Reading a nanobody interface on a bacterial nucleotidyltransferase

A tyrosine at the end of a helix marks this site on the target, a bacterial nucleotidyltransferase. Around it lie a glutamine, several acidic side chains and an arginine from another helix. Every structure here is computed, so read each effect on binding as a prediction and not a measurement.

Target sequence: MKKYENYVSALNSLRKAPEQDLGNDFIQSGIIDKFGLQFELGWKLFKALLAYEGDPVSASGSPRDVLKTAFQYYDFMDESLWLRMLRDRNDSAHIYDEERARRLVDAIIADYIPEFERANQGLVARYGEALND

Starting nanobody: EVQVVESGGGLVQPGGSLRLSCAASGFTISSSHILLGWYRQAPGNQHERVAIIFKNDRIDYPDSVKGRFTISRDNAKNTGYLQMNSLKSEDTAVYYCAAIFTSRGAADYWGQGTQVTVSS

Co-folded model of the target and the binder:
């Protein structure tokens, strides 16, 4: 499944964030951009998998609708964390303040990367062979 | 062994009613880790969900059947139901009950299906 391959490829890059010079503002911006991509790939992957499940939310263009429905199907998801990520992704285009950028980088490393990893593990456990389509 | 078996399909005229049953075995239909859903497939189409009981007994229907179809379950009989009223020719399909396990990465369990035909 191309969407799953893209999700994993992006995560391979994003997970290196803790190894970077986090005081550097170009590095902070790079991490925030990689997070935005990872989140986008994540909710669209859920959308495609919910289409596979036959759920009509797959016709929605709303990340919030897709994520709220995904919580019903997947016990491995942390609902509050994915909704926080949605808010942060929406707000990230307006970060001009290094303090706000650093707070987001800290949340990405401490909270969001682990959640993306858990989602990967949970989807592999549930879909295995179907992810290879 | 986890299993669901549908029954109650048949031929009915437009405007008529049918009640489908979903007998569950090998699991408890009221379990908090299980979603109970009804799906249908007409020839040449993908599966379409027509009713589901989500966690905390939140029930959802697509607009195409809202107000006409009602999903329920009887925990004592370990059986789900789909009451279909005001049936239309476009409701003609094979109907499937599915038990969707939300934990342990396990599979969805589908019955063999029951044919519903709405024809004048």
């Amino acid at each position: 499944m191309k969407k799953y391959e893209n999700y994993v490829s992006a995560l391979n890059s994003l997970r290196k964030a803790p190894e970077q010079d986090l005081g550097n503002d170009f590095i902070q911006s790079g991490i925030i951009d990689k997070f935005g991509l990872q989140f986008e790939l994540g909710w669209k992957l859920f959308k495609a998998l919910l289409a596979y499940e036959g759920d009509p939310v797959s016709a929605s263009g709303s990340p919030r609708d897709v994520l709220k429905t995904a919580f019903q199907y997947y016990d491995f998801m942390d609902e509050s964390l994915w909704l926080r990520m949605l808010r942060d992704r929406n707000d990230s285009a307006h970060i001009y303040d290094e303090e706000r950028a650093r707070r987001l980088v800290d949340a990405i490393i401490a909270d969001y990367i682990p959640e993306f990893e858990r989602a990967n593990q949970g989807l592999v456990a549930r879909y295995g062979e179907a992810l290879n389509d | 062994e986890v299993q669901v078996v549908e029954s109650g399909g048949g031929l009915v005229q437009p405007g008529g009613s049918l009640r489908l049953s979903c007998a569950a075995s090998g699991f408890t239909i009221s379990s908090s880790h299980i979603l109970l859903g009804w799906y249908r497939q007409a020839p040449g189409n993908q599966h379409e969900r027509v009713a589901i009981i989500f966690k905390n007994d939140r029930i959802d229907y697509p607009d195409s059947v809202k107000g006409r179809f009602t999903i329920s379950r009887d925990n004592a009989k370990n059986t789900g139901y789909l009451q279909m009223n005001s049936l239309k020719s476009e409701d003609t399909a094979v109907y499937y009950c599915a038990a969707i396990f939300t934990s342990r990465g396990a599979a969805d369990y589908w019955g063999q299906g029951t044919q519903v035909t709405v024809s004048s």

Numbering runs sequentially along each chain, without an antibody scheme. The tyrosine is target Y73, and binder L35, F54, I100 and T102 initially rest against it. Binder R49, K55 and D108 form salt bridges with target D55, D75 and R126, respectively. Each round alters the parent, the best design so far.

What does L35->M do in the binder's CDR1?

Result: It is predicted to boost binding and is carried forward. Methionine lies against target Q72 and Y73, as leucine does. Elsewhere, binder K55 gains contact with target F71, and the backbone of binder S103 hydrogen-bonds to target D75. The flexible, unbranched side chain may let the loops settle closer.

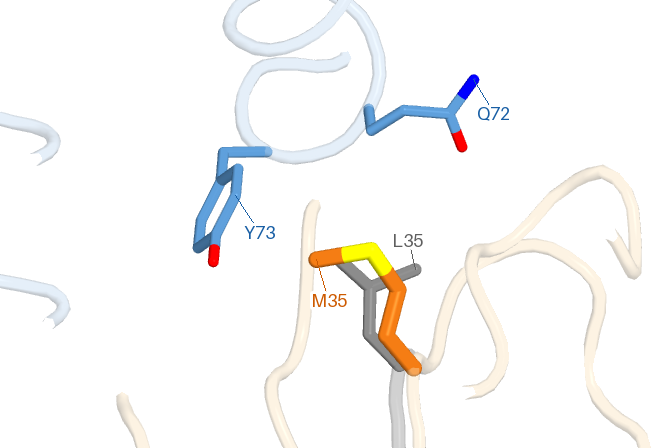
L35->M is shown with the old side chain in gray, the new one in orange, and target Q72 and Y73 in blue. In every panel, a dashed line is a polar contact in that particular model; the description keeps to bonds found in a majority of the models.

How does N56->S + I100->L, spanning CDR2 and CDR3, fare?

Result: The pair is predicted to be very harmful. In the parent, binder N56 only grazes target Q72, while I100 presses on target Y73. The variant has no reliable placement on the target. Leucine's different branching might fit the tyrosine poorly, but this round cannot separate the two substitutions.

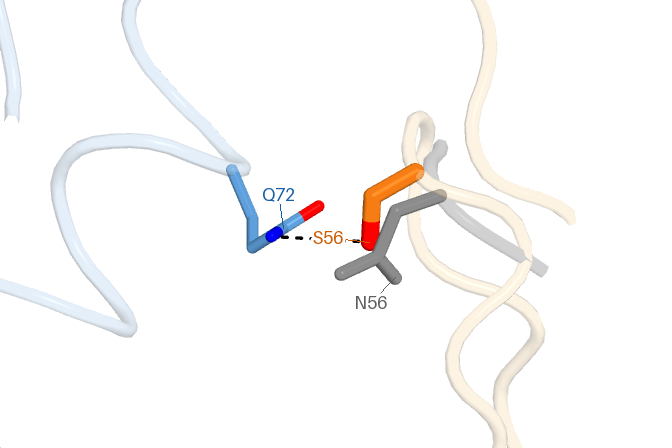
N56->S is shown beside target Q72.

What follows from D108->G in CDR3?

Result: Predicted binding diminishes sharply. Aspartate forms a salt bridge with target R126, despite sitting near the like charge of target E53. With glycine, no dependable complex emerges, perhaps because there is no side chain left to engage the arginine.

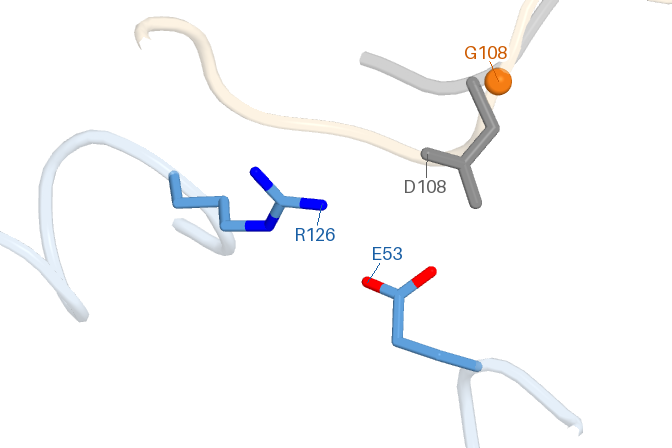
D108->G appears with target E53 and R126.

What happens with K55->R in CDR2?

Result: This substitution is predicted to be harmful. Lysine hydrogen-bonds to the backbone of target F71, lies along F71 and Q72, and pairs with the charge of D75. Arginine bonds to the backbones of F71 and Q72 but touches D75 without a salt bridge. Binder T102 and S103 also lose hydrogen bonds to D75, suggesting that the broader charged group disturbs this cluster.

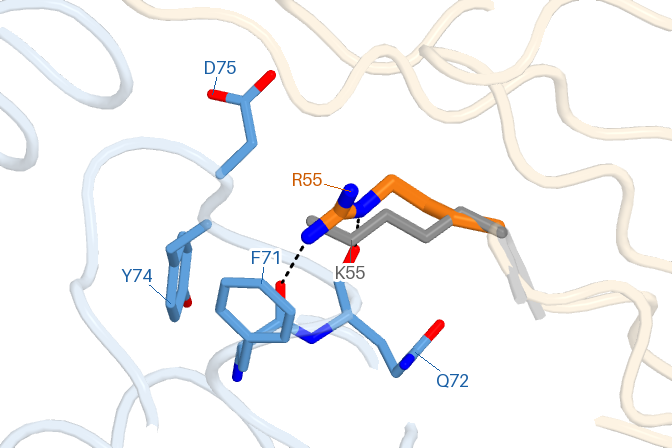
K55->R is shown among target F71, Q72, Y74 and D75.

How does D108->T compare with the parent?

Result: Threonine is predicted to diminish binding greatly. The carboxylate that pairs with target R126 is gone, and the binder's position becomes uncertain. Although polar, threonine may be too short and branched to reach the same partner.

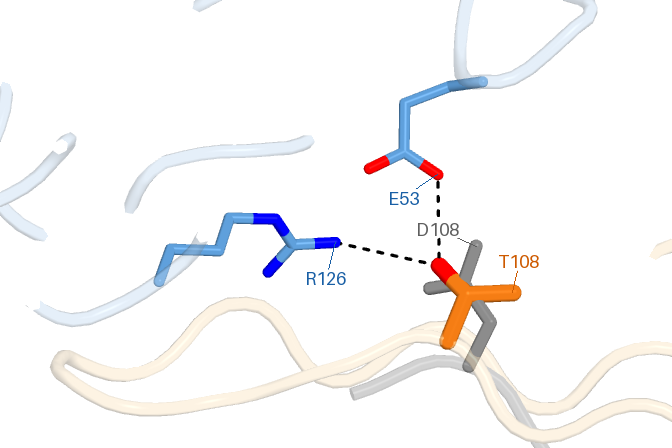
D108->T is drawn near target E53 and R126.

What is the effect of A106->G in CDR3?

Result: A large boost in binding is predicted, and G106 joins M35 in the parent. Alanine scarcely meets target R126, whereas glycine hydrogen-bonds to it through the backbone. Removing the methyl group probably lets the loop turn toward the arginine. The gain comes even though binder R104 loses contact with target A125.

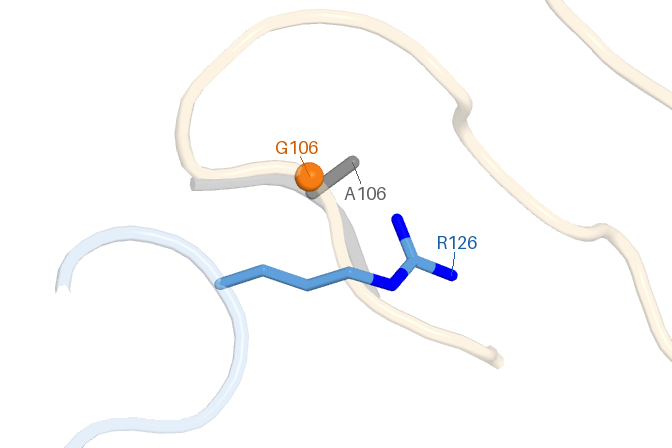
A106->G is shown next to target R126.

Where does K55->Y lead?

Result: It is predicted to be very harmful, leaving no convincing bound arrangement. Tyrosine cannot reproduce lysine's salt bridge to target D75, and its rigid ring may not fit where the slender chain runs past target F71 and Q72.

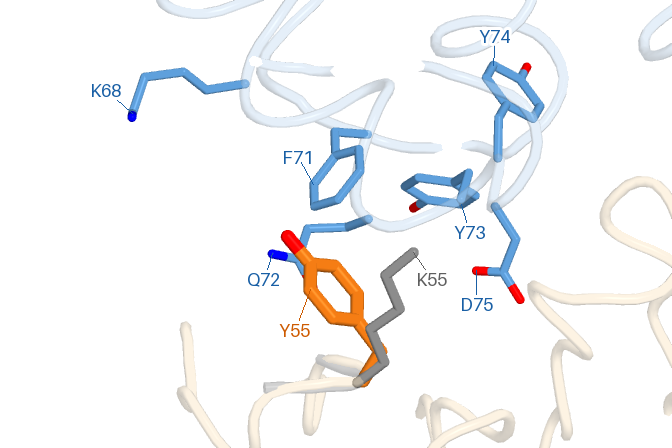
K55->Y is laid onto the parent's pose near target K68, F71, Q72, Y73, Y74 and D75.

What about D108->N?

Result: Asparagine is predicted to be harmless but no real improvement, so the parent keeps D108. Hydrogen bonds to target E53 and R126 replace both the salt bridge to R126 and the close approach of like charges at E53. Taken with glycine and threonine, this suggests that aspartate's shape and polar tip matter more than its charge.

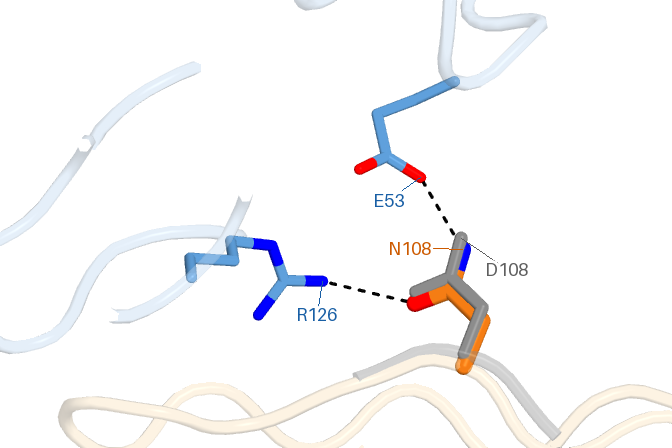
D108->N appears alongside target E53 and R126.

How does the design respond to S103->R in CDR3?

Result: Binding is predicted to diminish. Serine's backbone hydrogen-bonds to target D75, while arginine merely brushes that residue, and binder G106 loses its bond to target R126. A positive charge near an aspartate does not guarantee a salt bridge, and here the added bulk may displace the loop.

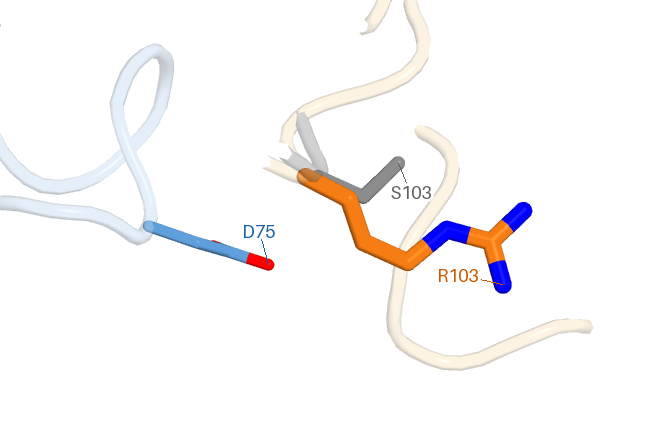
S103->R is shown beside target D75.

What does T102->H do one position earlier?

Result: The predicted effect is severely harmful. Threonine nestles against target Y73 and holds target D75 through a backbone-to-backbone link and further hydrogen bonding. The histidine variant cannot be placed with confidence, plausibly because its ring is too large for this spot.

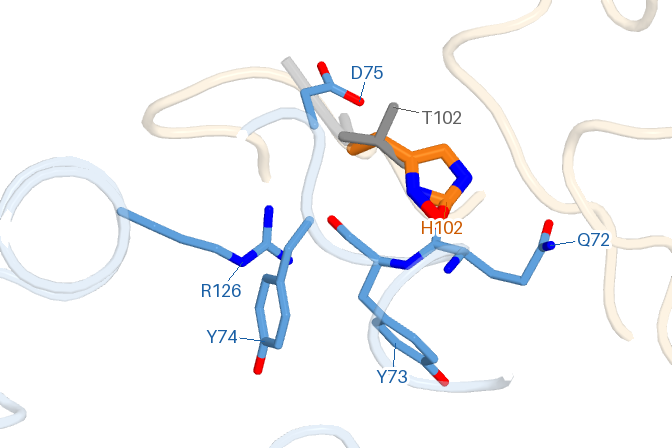
T102->H is drawn with target Q72, Y73, Y74, D75 and R126.

What comes of F54->Y + F101->V, in CDR2 and CDR3?

Result: Together they are predicted to be helpful, and both enter the parent. Binder F54 leans on target Q72. Tyrosine keeps that contact, reaches target T69 and hydrogen-bonds to target D55. Position 101 bonds to target R126 through its backbone with either side chain. The new hydroxyl is a tempting explanation, but neither substitution is tested alone.

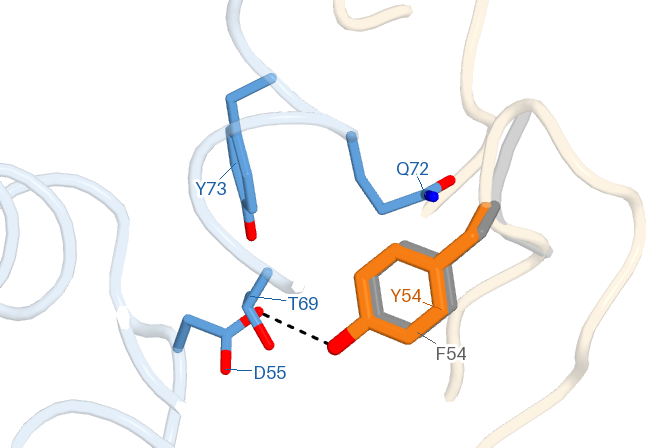
F54->Y is shown with target D55, T69, Q72 and Y73.

How does Y54->H fare?

Result: Histidine is predicted to diminish binding substantially. It still touches target Q72 but gives up T69 and the hydrogen bond to D55, probably because the smaller ring falls short. Binder N56 also loses its hold on Q72, and binder R104 parts from target Q121.

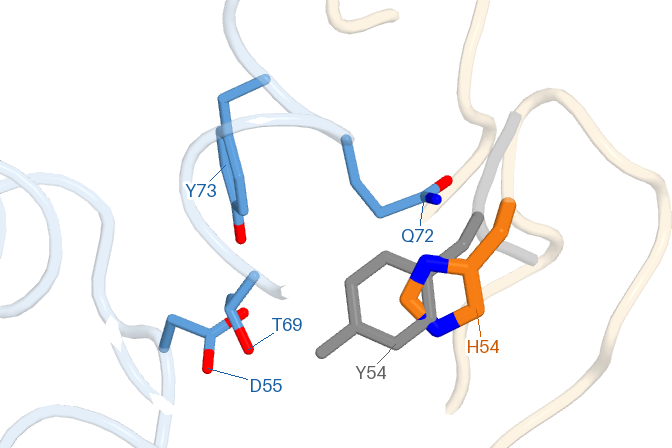
Y54->H appears among target D55, T69, Q72 and Y73.

What happens with N56->T in CDR2?

Result: It is predicted to be harmless, with binding about level, and N56 stays. In this parent, asparagine rests on target Q72 and makes a backbone hydrogen bond to it. Threonine keeps both and adds another hydrogen bond to Q72. The contacts do not explain why that brings no gain.

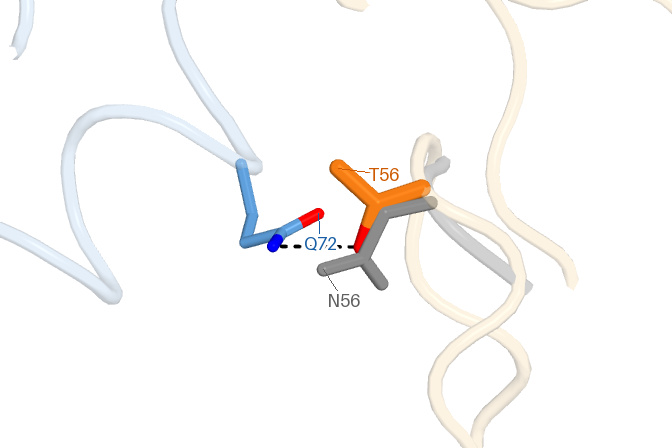
N56->T is shown next to target Q72.

What is the effect of K55->P?

Result: Proline is predicted to be highly harmful, and no trustworthy pose remains. It lacks lysine's reach toward target F71 and its charge for target D75. Its ring also constrains the backbone and removes the amide hydrogen, which could disrupt the backbone bond to target Q72.

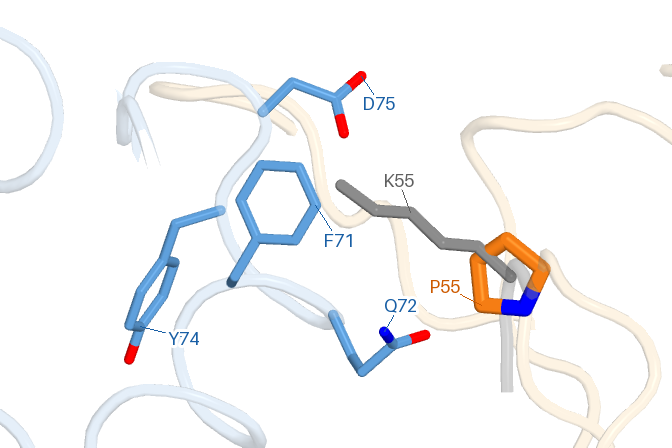
K55->P is laid onto the parent's pose beside target F71, Q72, Y74 and D75.

How does Y54->P compare with the parent?

Result: Predicted binding diminishes steeply. Proline hardly reaches target Q72 and loses tyrosine's contacts with target D55 and T69. The binder shifts, its R49 loses a hydrogen bond to target Y73, and its N56 separates from Q72. Both the missing aromatic ring and a stiffer backbone may contribute.

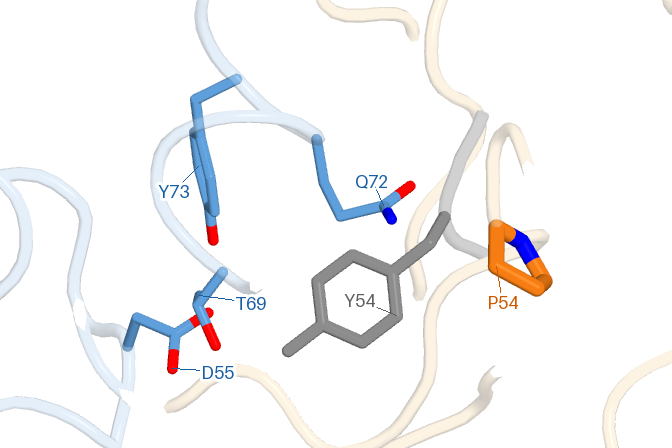
Y54->P is drawn with target D55, T69, Q72 and Y73.

The best design overall carries L35->M + F54->Y + F101->V + A106->G. Its interface is modeled with confidence, and its predicted binding is far better than that of the starting nanobody.

Final sequence: EVQVVESGGGLVQPGGSLRLSCAASGFTISSSHIMLGWYRQAPGNQHERVAIIYKNDRIDYPDSVKGRFTISRDNAKNTGYLQMNSLKSEDTAVYYCAAIVTSRGGADYWGQGTQVTVSS

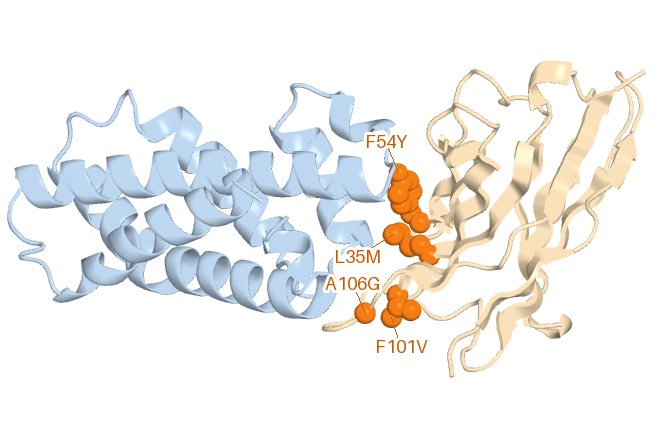
The whole final complex shows the target in pale blue and the binder in pale orange, with side chains that differ from the start as orange spheres.

The predictions favor a binder that covers target Q72 and Y73 while engaging D55, D75 and R126 around them. On the binder, methionine suits position 35, and I100 supplies further nonpolar contact with the tyrosine. Position 54 favors a large aromatic ring, with tyrosine, tested alongside V101, joining R49 at target D55. Target D75 is best served by lysine at 55 and the compact T102 and S103, with H33 adding a hydrogen bond. For target R126, the models favor glycine at 106 and aspartate or asparagine at 108. Position 56 accepts asparagine or threonine.

The predictions argue against histidine or proline at 54, and against arginine, tyrosine or proline at 55. They also disfavor the bulkier residues tried at 102 and 103, glycine or threonine at 108, and the pairing of S56 with L100. Across this site, reach and backbone geometry appear to matter as much as matching charges.